# Fitting a nanobody to papillomavirus E6

How does a binder grip a surface where oily and charged groups lie side by side? On protein E6 from human papillomavirus, the site in question mixes aromatic and aliphatic side chains, which favor burial, with charges and backbone groups that need polar partners once water is displaced.

Target sequence: MEPHFPTDLDSYCNYFKISFFDLVLKCIFCKFPLSIIDLASFHNKKLSVIWRDNTPFACCSKCLRLTALYERQNYFVCTAKSYSLTSLTGKELSDIHIRCLHCYAFLDYVEKLRHLYNDVDFALIRGGWRGTCRNCVQP

Starting nanobody: EVQLVESGGGLVQPGGSLRLSCVGSGRPFRNQVVGWYRQAPGQEPEFLARIIRSDDTEYADSVKGRFTISRDLAKSTVYLQMDYLKPEDTAVYYCNAFSQLLGEIAWGQGTQVTVSS

Computed backbone of the complex, before any changes:
Amino acid sequence: MEPHFPTDLDSYCNYFKISFFDLVLKCIFCKFPLSIIDLASFHNKKLSVIWRDNTPFACCSKCLRLTALYERQNYFVCTAKSYSLTSLTGKELSDIHIRCLHCYAFLDYVEKLRHLYNDVDFALIRGGWRGTCRNCVQP
Amino acid sequence: EVQLVESGGGLVQPGGSLRLSCVGSGRPFRNQVVGWYRQAPGQEPEFLARIIRSDDTEYADSVKGRFTISRDLAKSTVYLQMDYLKPEDTAVYYCNAFSQLLGEIAWGQGTQVTVSS
């Protein structure tokens, strides 16, 4: 029996009638339970719960950053300027889904415009465009 | 690991009724979300009903008004009362249970329901 179980946290909490404050999920990589802060981060990033052997997993922020580093080192394709992205996708910059290169957060429009105004490239990694969010621009 | 056993399936005439049972071993069902699903050969699994805590229930539109899920905490049992059965209800019926404490979904092995015209 392989029914479709919920993969976003809102649907997960509604399906199982769990308050977010009572939510317990383990990281798929390190197997430790996520802190409330890591659960909030996972939710805000719209990441998907992974079901393995009827067991739900999330990803903690530390392992997520390590995964992002691994992808950049192993699956980098090219870079492109903001105006090239709009030409290549046929979409306005505000409509292009871009995740942070370091933490996977979705970039808001202001963060995307920072790339344009500062002449900073976006990177194509594993079929997805990545930039740098405001929380990751500093060393 | 939670173990679940379904029972109560069988052959029934159209318009008839059956009551399925899902018995959990080990822990009581009081804080587990328990659901019923069915699968006919060559078809995808179909959600039917679930019971959350005490009397919080949800039903699929295809069975609403005909099927009733209920719980007996003293017996660690969840029931599916199926009324006005149709040939289209023929399938293997499965229960499952989820406990956040256990961190997994447990499934029973299924019970066959056949509605023969």

All structures and binding outcomes here come from computation, not from laboratory measurement. Residues are numbered sequentially along each chain, without an antibody numbering scheme. Substitutions are always in the nanobody, whose binding loops are CDR1, CDR2 and CDR3. Each candidate is made from and compared with the parent, the best design so far.

## 1. What does Leu101→Thr do?

Leu101, in CDR3, has no lasting contact with E6. Even so, the substitution is expected to hurt, and the candidate cannot be docked with confidence. Contacts offer no explanation, though a β-branched threonine might alter the loop's shape.

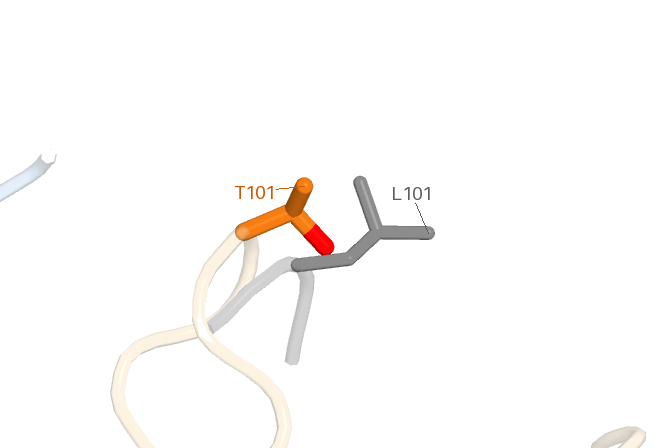
Leu101→Thr, with the old side chain in gray and the new in orange; target residues, blue in these close-ups, are too distant to appear. Here and below, any dashes link polar atoms that lie close in one sampled model; the text follows the consensus of the predictions, so the two can differ.

## 2. How does Arg53→Trp/Gly103→Pro/Ile105→Val fare?

Arg53 in CDR2 makes no steady contact. In CDR3, Gly103 grazes the target's Thr55 and Pro56, while Ile105 rests against Phe5, Phe16 and Trp51 and hydrogen-bonds to Asn54, backbone to backbone. The combination is predicted to diminish binding sharply. No reliable complex emerges, and the blame cannot be assigned to one substitution.

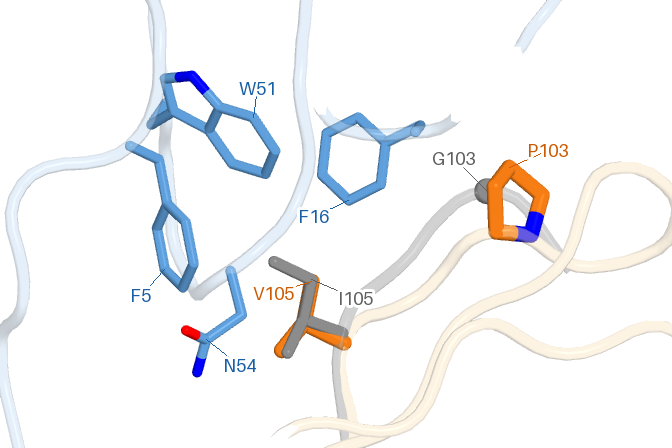
Ile105→Val and Gly103→Pro overlaid on the parent's pose, with target Phe5, Phe16, Trp51 and Asn54.

## 3. What follows from Arg50→Ile/Glu58→Asp/Asn96→Tyr?

In CDR2, Arg50 lies against the target's Tyr15 and Glu58 forms a salt bridge with Lys17; Asn96 in CDR3 brushes Phe5. Together the substitutions are expected to hurt. The binding arrangement becomes uncertain. A shorter aspartate may struggle to reach Lys17, but either other change could be responsible.

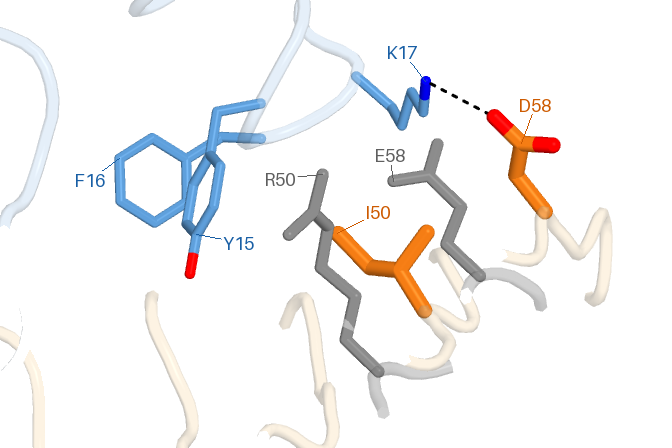
Arg50→Ile and Glu58→Asp near target Tyr15, Phe16 and Lys17.

## 4. What about Ile105→Val alone?

Ile105 sits among the target's Phe5, Phe16 and Trp51. Trimming it by one carbon is predicted to diminish binding, and leaves no dependable pose. In this parent, the extra carbon may be needed to hold the loop against those rings.

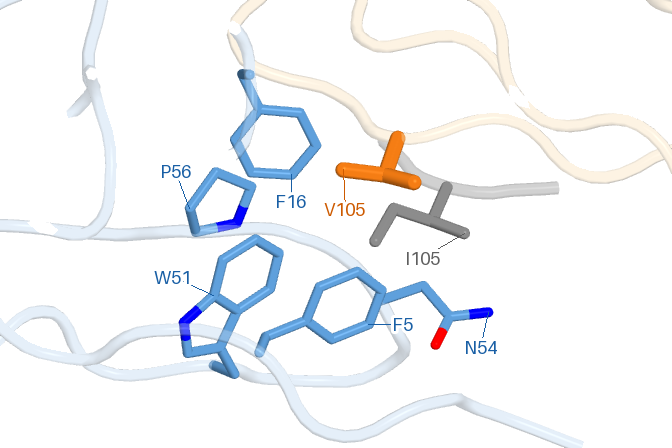
Ile105→Val with target Phe5, Phe16, Trp51, Asn54 and Pro56.

## 5. What does Phe98→Val change?

Phe98 in CDR3 leans on the target's Phe16. Valine is expected to hurt here, and the model settles on no convincing placement. Although also hydrophobic, valine probably lacks the ring's reach and broad face.

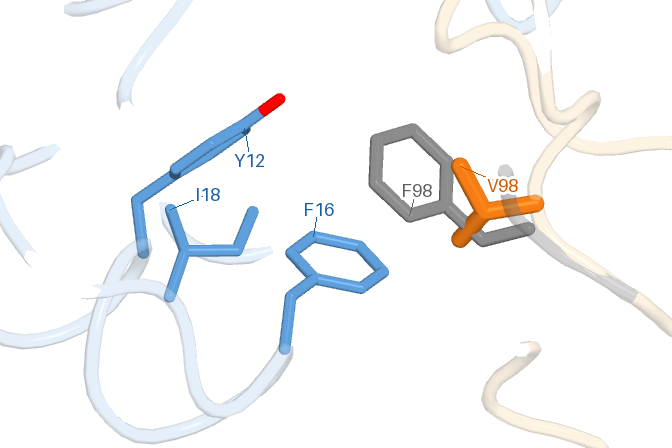
Phe98→Val superposed on the parent's pose, beside target Tyr12, Phe16 and Ile18.

## 6. Where does Arg50→Ile/Ile52→Ala/Gln100→Glu lead?

Arg50 and Ile52 in CDR2 touch the target's Tyr15 and Lys17, respectively. Gln100 in CDR3 nestles against Ile18, Leu23 and Val24 and hydrogen-bonds to the backbone of Asp22 and Val24. This set is expected to hurt badly, with no trustworthy complex. Glutamate would bring charge into an oily spot and cannot donate hydrogen bonds, though its effect is not separated from the others.

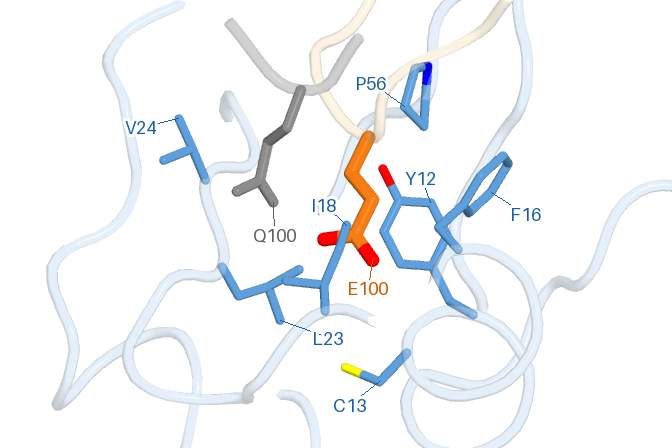
Gln100→Glu laid onto the parent's pose, amid target residues including Ile18, Leu23 and Val24.

## 7. What happens with Val33→Met?

Val33 in CDR1 contacts the target's Phe16. Methionine is predicted to boost binding greatly, and this candidate becomes the parent. Met33 touches the same ring, which its longer, flexible chain may fit more snugly. Elsewhere, the nanobody's Glu104 now rests on and hydrogen-bonds to Thr55, while its Arg50 sits near the like charge of Lys17.

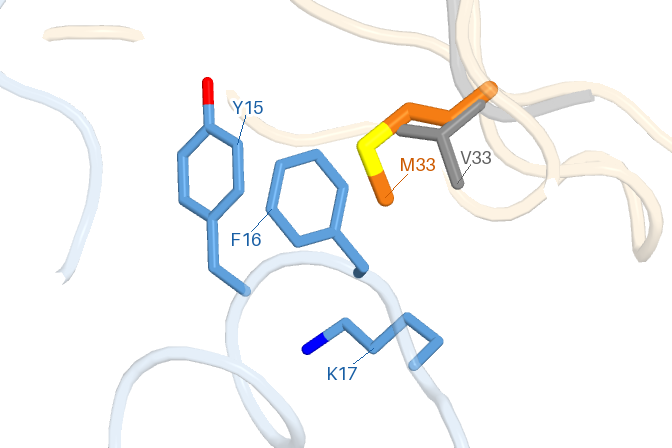
Val33→Met beside target Tyr15, Phe16 and Lys17.

## 8. What is the effect of Glu104→Lys?

Glu104 in CDR3 has that packing contact and hydrogen bond with the target's Thr55. Reversing its charge is expected to help, so the lysine is carried forward. Lys104 still lies on Thr55 but gives up the hydrogen bond. The gain may be electrostatic, since the target's nearby Asp53 should prefer a positive neighbor.

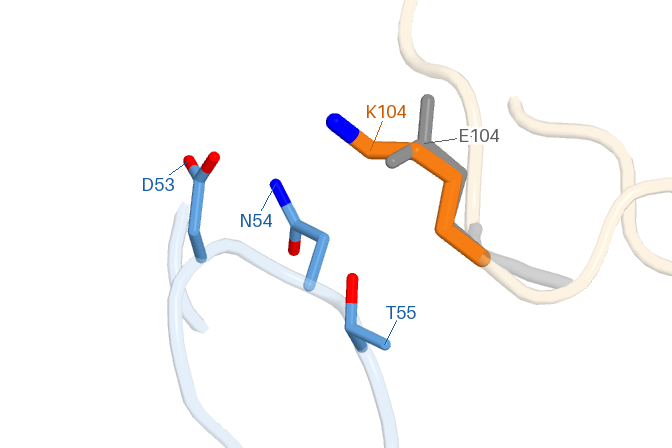
Glu104→Lys with target Asp53, Asn54 and Thr55.

## 9. How does Met33→Ala/Arg50→Asn/Gly103→Glu compare?

Met33 covers the target's Phe16, Arg50 meets Tyr15 close to Lys17, and Gly103 skims Thr55 and Pro56. The trio is predicted to diminish binding severely, and no pose can be trusted. Losing methionine's reach is a plausible cause, but the substitutions are not tested singly.

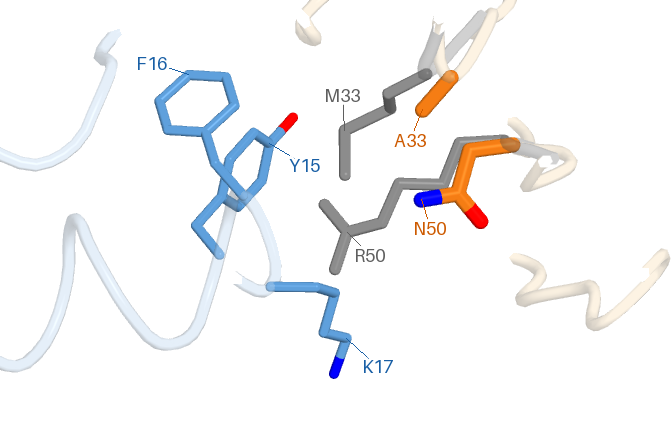
Arg50→Asn and Met33→Ala overlaid on the parent's pose, near target Tyr15, Phe16 and Lys17.

## 10. What does Ile105→Val do in the current parent?

Ile105 still touches the target's Phe5, Phe16 and Trp51 and pairs with the Asn54 backbone. This time predicted binding is essentially unchanged, and the parent stays. Valine keeps all those contacts, although the framework's Tyr37 loses touch with target Met1. Perhaps Met33 and Lys104 steady the interface enough to tolerate the smaller side chain.

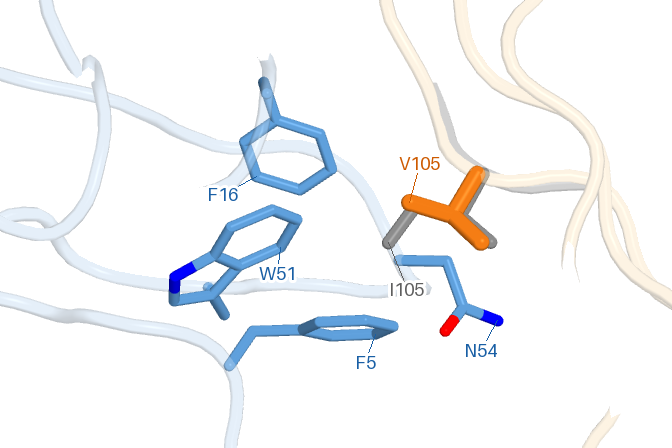
Ile105→Val among target Phe5, Phe16, Trp51 and Asn54.

## 11. What comes of Asn96→Met/Gly103→Pro/Ile105→Val?

Asn96 and Gly103 only brush the target, at Phe5 and at Thr55 and Pro56, whereas Ile105 occupies the aromatic cluster. The combination is predicted to boost binding and becomes the new parent.

Pro103 now packs against Val24, Leu25 and Pro56. Val105 keeps isoleucine's contacts and also rests on Asn54, while Met96 has no steady partner. Phe98 gains Ile18, but packing is lost between Tyr37 and target Met1, Arg50 and target Tyr15, and Gln100 and target Leu23. Proline may add hydrophobic contact and stiffen the loop, though this candidate cannot establish its share.

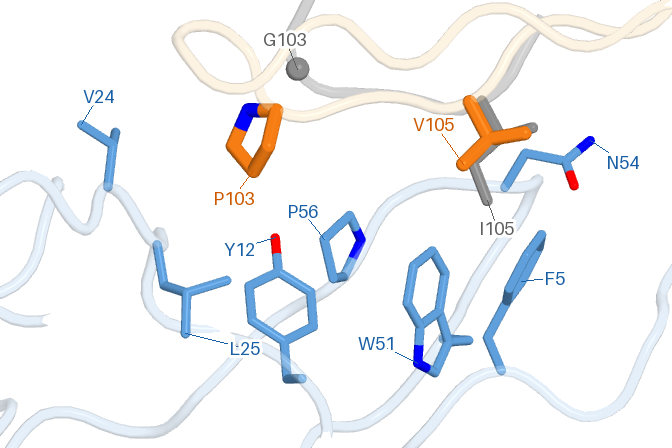
Ile105→Val and Gly103→Pro with target residues including Phe5, Val24, Leu25, Trp51 and Pro56.

## 12. How does Arg50→Asp turn out?

Arg50 now hydrogen-bonds to the backbone of target Tyr15, near the positive Lys17. Aspartate is expected neither to help nor to hurt, and is not kept. It trades the hydrogen bond for a salt bridge with Lys17, and the two may be of similar worth.

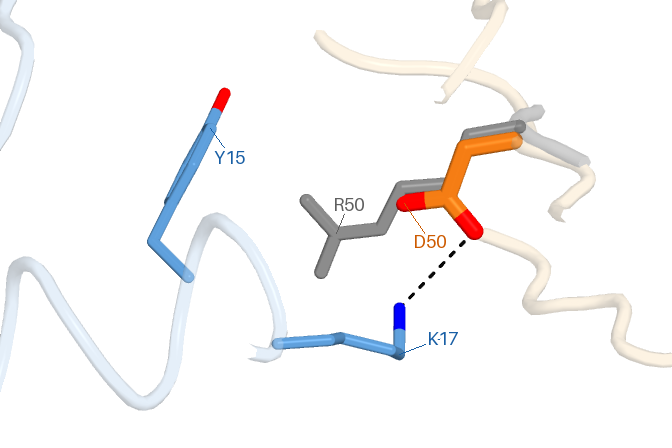
Arg50→Asp beside target Tyr15 and Lys17.

## 13. What does Pro103→Ala show?

Pro103 lies against the target's Val24, Leu25 and Pro56. The swap is predicted to diminish binding. Alanine reaches only Pro56, which suggests that proline's ring contributes through its wider hydrophobic contact, and possibly through rigidity.

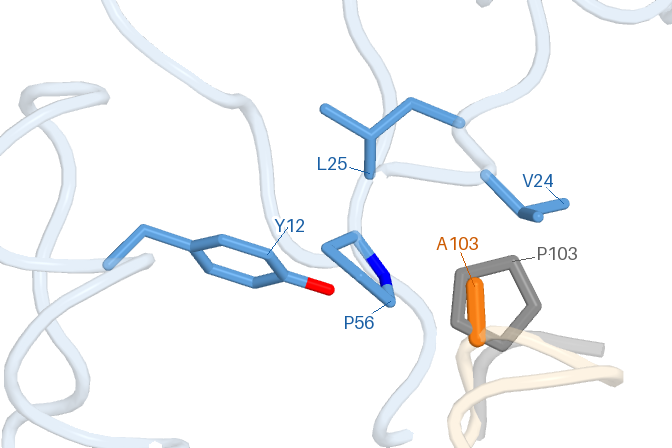
Pro103→Ala with target Tyr12, Val24, Leu25 and Pro56.

## 14. What results from Arg50→Phe?

Arg50 donates its hydrogen bond to the target's Tyr15 backbone, beside Lys17. Phenylalanine is expected to hurt considerably, and the complex can no longer be modelled confidently. A rigid ring may fit poorly here, and it offers nothing to either polar partner.

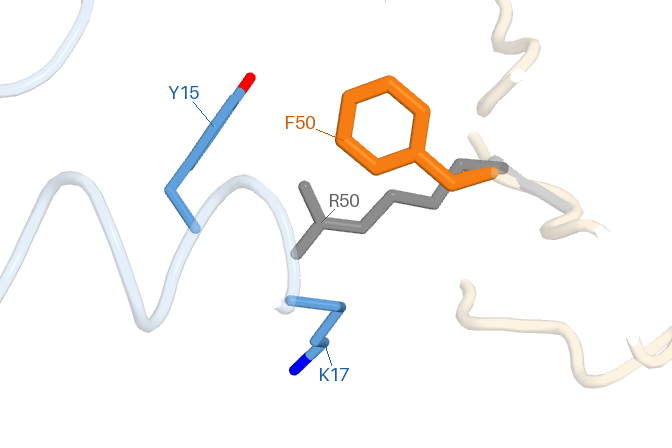
Arg50→Phe superposed on the parent's pose, with target Tyr15 and Lys17.

## 15. What difference does Phe98→Leu make?

Phe98 spans the target's Phe16 and Ile18. Leucine is predicted to diminish binding steeply. It keeps Phe16 but loses Ile18, so, as with valine earlier, an aliphatic chain seems unable to cover what the ring does.

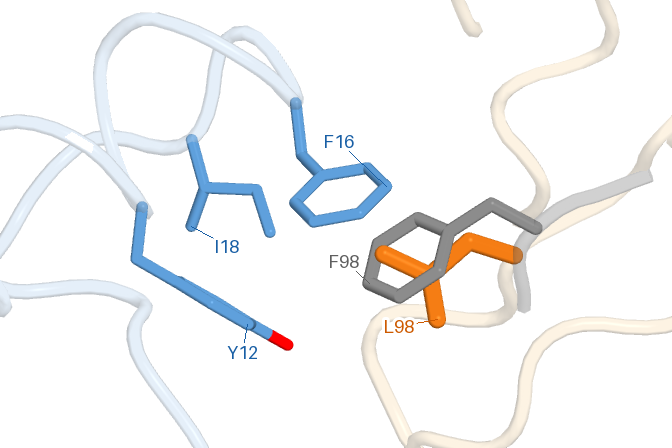
Phe98→Leu near target Tyr12, Phe16 and Ile18.

## 16. And Arg50→Lys?

The parent's Arg50 again starts with its bond to the target's Tyr15 backbone, near Lys17. The prediction hardly moves, so arginine remains. Lysine makes the same hydrogen bond, probably because it too carries a donor on a long, flexible chain.

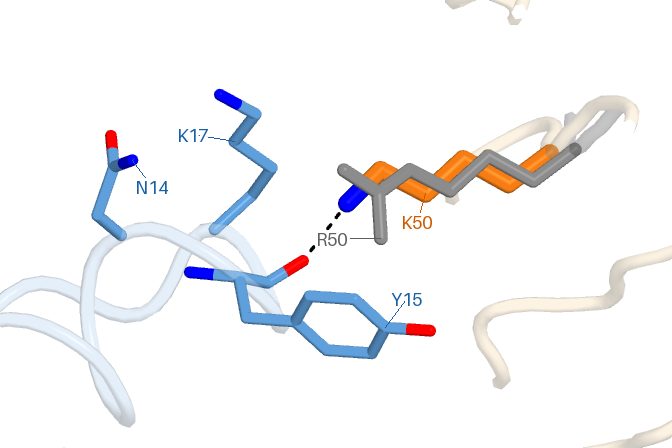
Arg50→Lys with target Asn14, Tyr15 and Lys17.

## 17. What does Ile52→Val/Phe98→Ala/Leu101→Pro bring?

Ile52 rests on the target's Lys17, Phe98 on Phe16 and Ile18, and Leu101 just grazes Val24. These changes are expected to hurt a great deal. Val52 retains Lys17, and Pro101 settles on Val24 as Pro103 loses it. Ala98 touches only Phe16. Given the leucine result, the missing ring is the likeliest cause, though it is not isolated here.

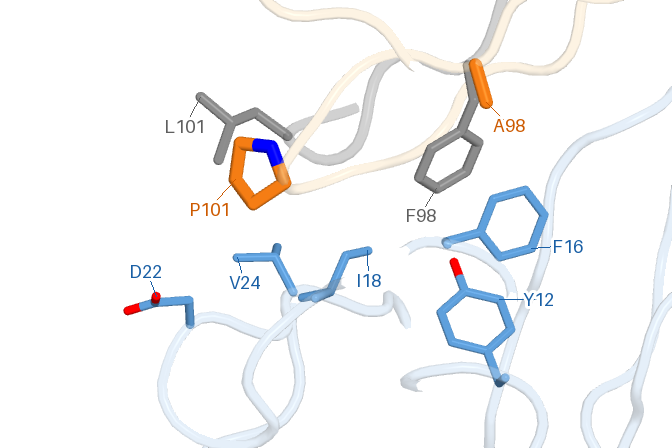
Phe98→Ala and Leu101→Pro among target Tyr12, Phe16, Ile18, Asp22 and Val24.

## 18. How does Arg50→Tyr behave?

Arg50 binds the backbone of target Tyr15, with Lys17 close by. Tyrosine is predicted to diminish binding drastically. It packs on and hydrogen-bonds to Lys17, and Gln100 regains contact with Leu23 and Val24. However, Ile52 loses target Lys17, Pro103 loses Val24 and Val105 loses Phe16. As phenylalanine also fares poorly, a ring here may push the interface out of register despite making contacts of its own.

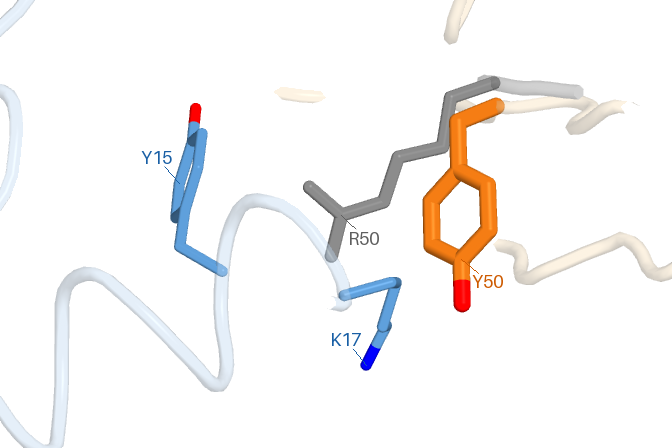
Arg50→Tyr beside target Tyr15 and Lys17.

## Which design comes out ahead?

Candidate 11 is the best overall, carrying Val33→Met/Asn96→Met/Gly103→Pro/Glu104→Lys/Ile105→Val. Its modelled interface is confident, and its predicted binding is far better than that of the starting nanobody.

Final sequence: EVQLVESGGGLVQPGGSLRLSCVGSGRPFRNQMVGWYRQAPGQEPEFLARIIRSDDTEYADSVKGRFTISRDLAKSTVYLQMDYLKPEDTAVYYCMAFSQLLPKVAWGQGTQVTVSS

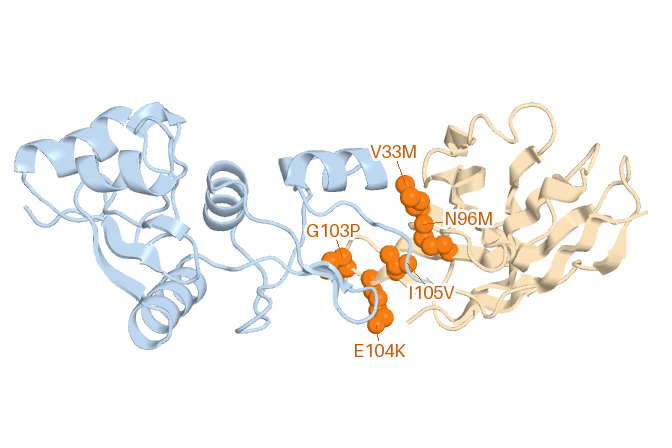
The whole final complex, with E6 in pale blue, the nanobody in pale orange and side chains that differ from the start as orange spheres.

## What does E6 want from a binder?

The predictions favor close hydrophobic cover around the target's Phe16. That means methionine at nanobody position 33, touching Phe16 and Lys17 in the final model, and phenylalanine at 98, bridging Phe16 and Ile18. Position 105 needs a branched aliphatic side chain against Phe5, Phe16 and Trp51, with valine tolerated only in the improved parents. Proline at 103 suits the patch formed by Val24, Leu25 and Pro56.

Around this core, the models favor lysine at 104, which ends up salt-bridged to the target's Asp53. Position 50 accepts arginine, lysine or aspartate, each finding a polar partner. The nanobody's Ile52 and Glu58 attend to Lys17, and Gln100 to Ile18, though none is tested alone. Framework residues Tyr37, Pro45, Tyr94 and Trp107, never varied, hold the target's N-terminal stretch.

The predictions argue against aromatic rings at 50, smaller aliphatic residues at 98, alanine at 103 and threonine at 101, even though the leucine there scarcely meets the target.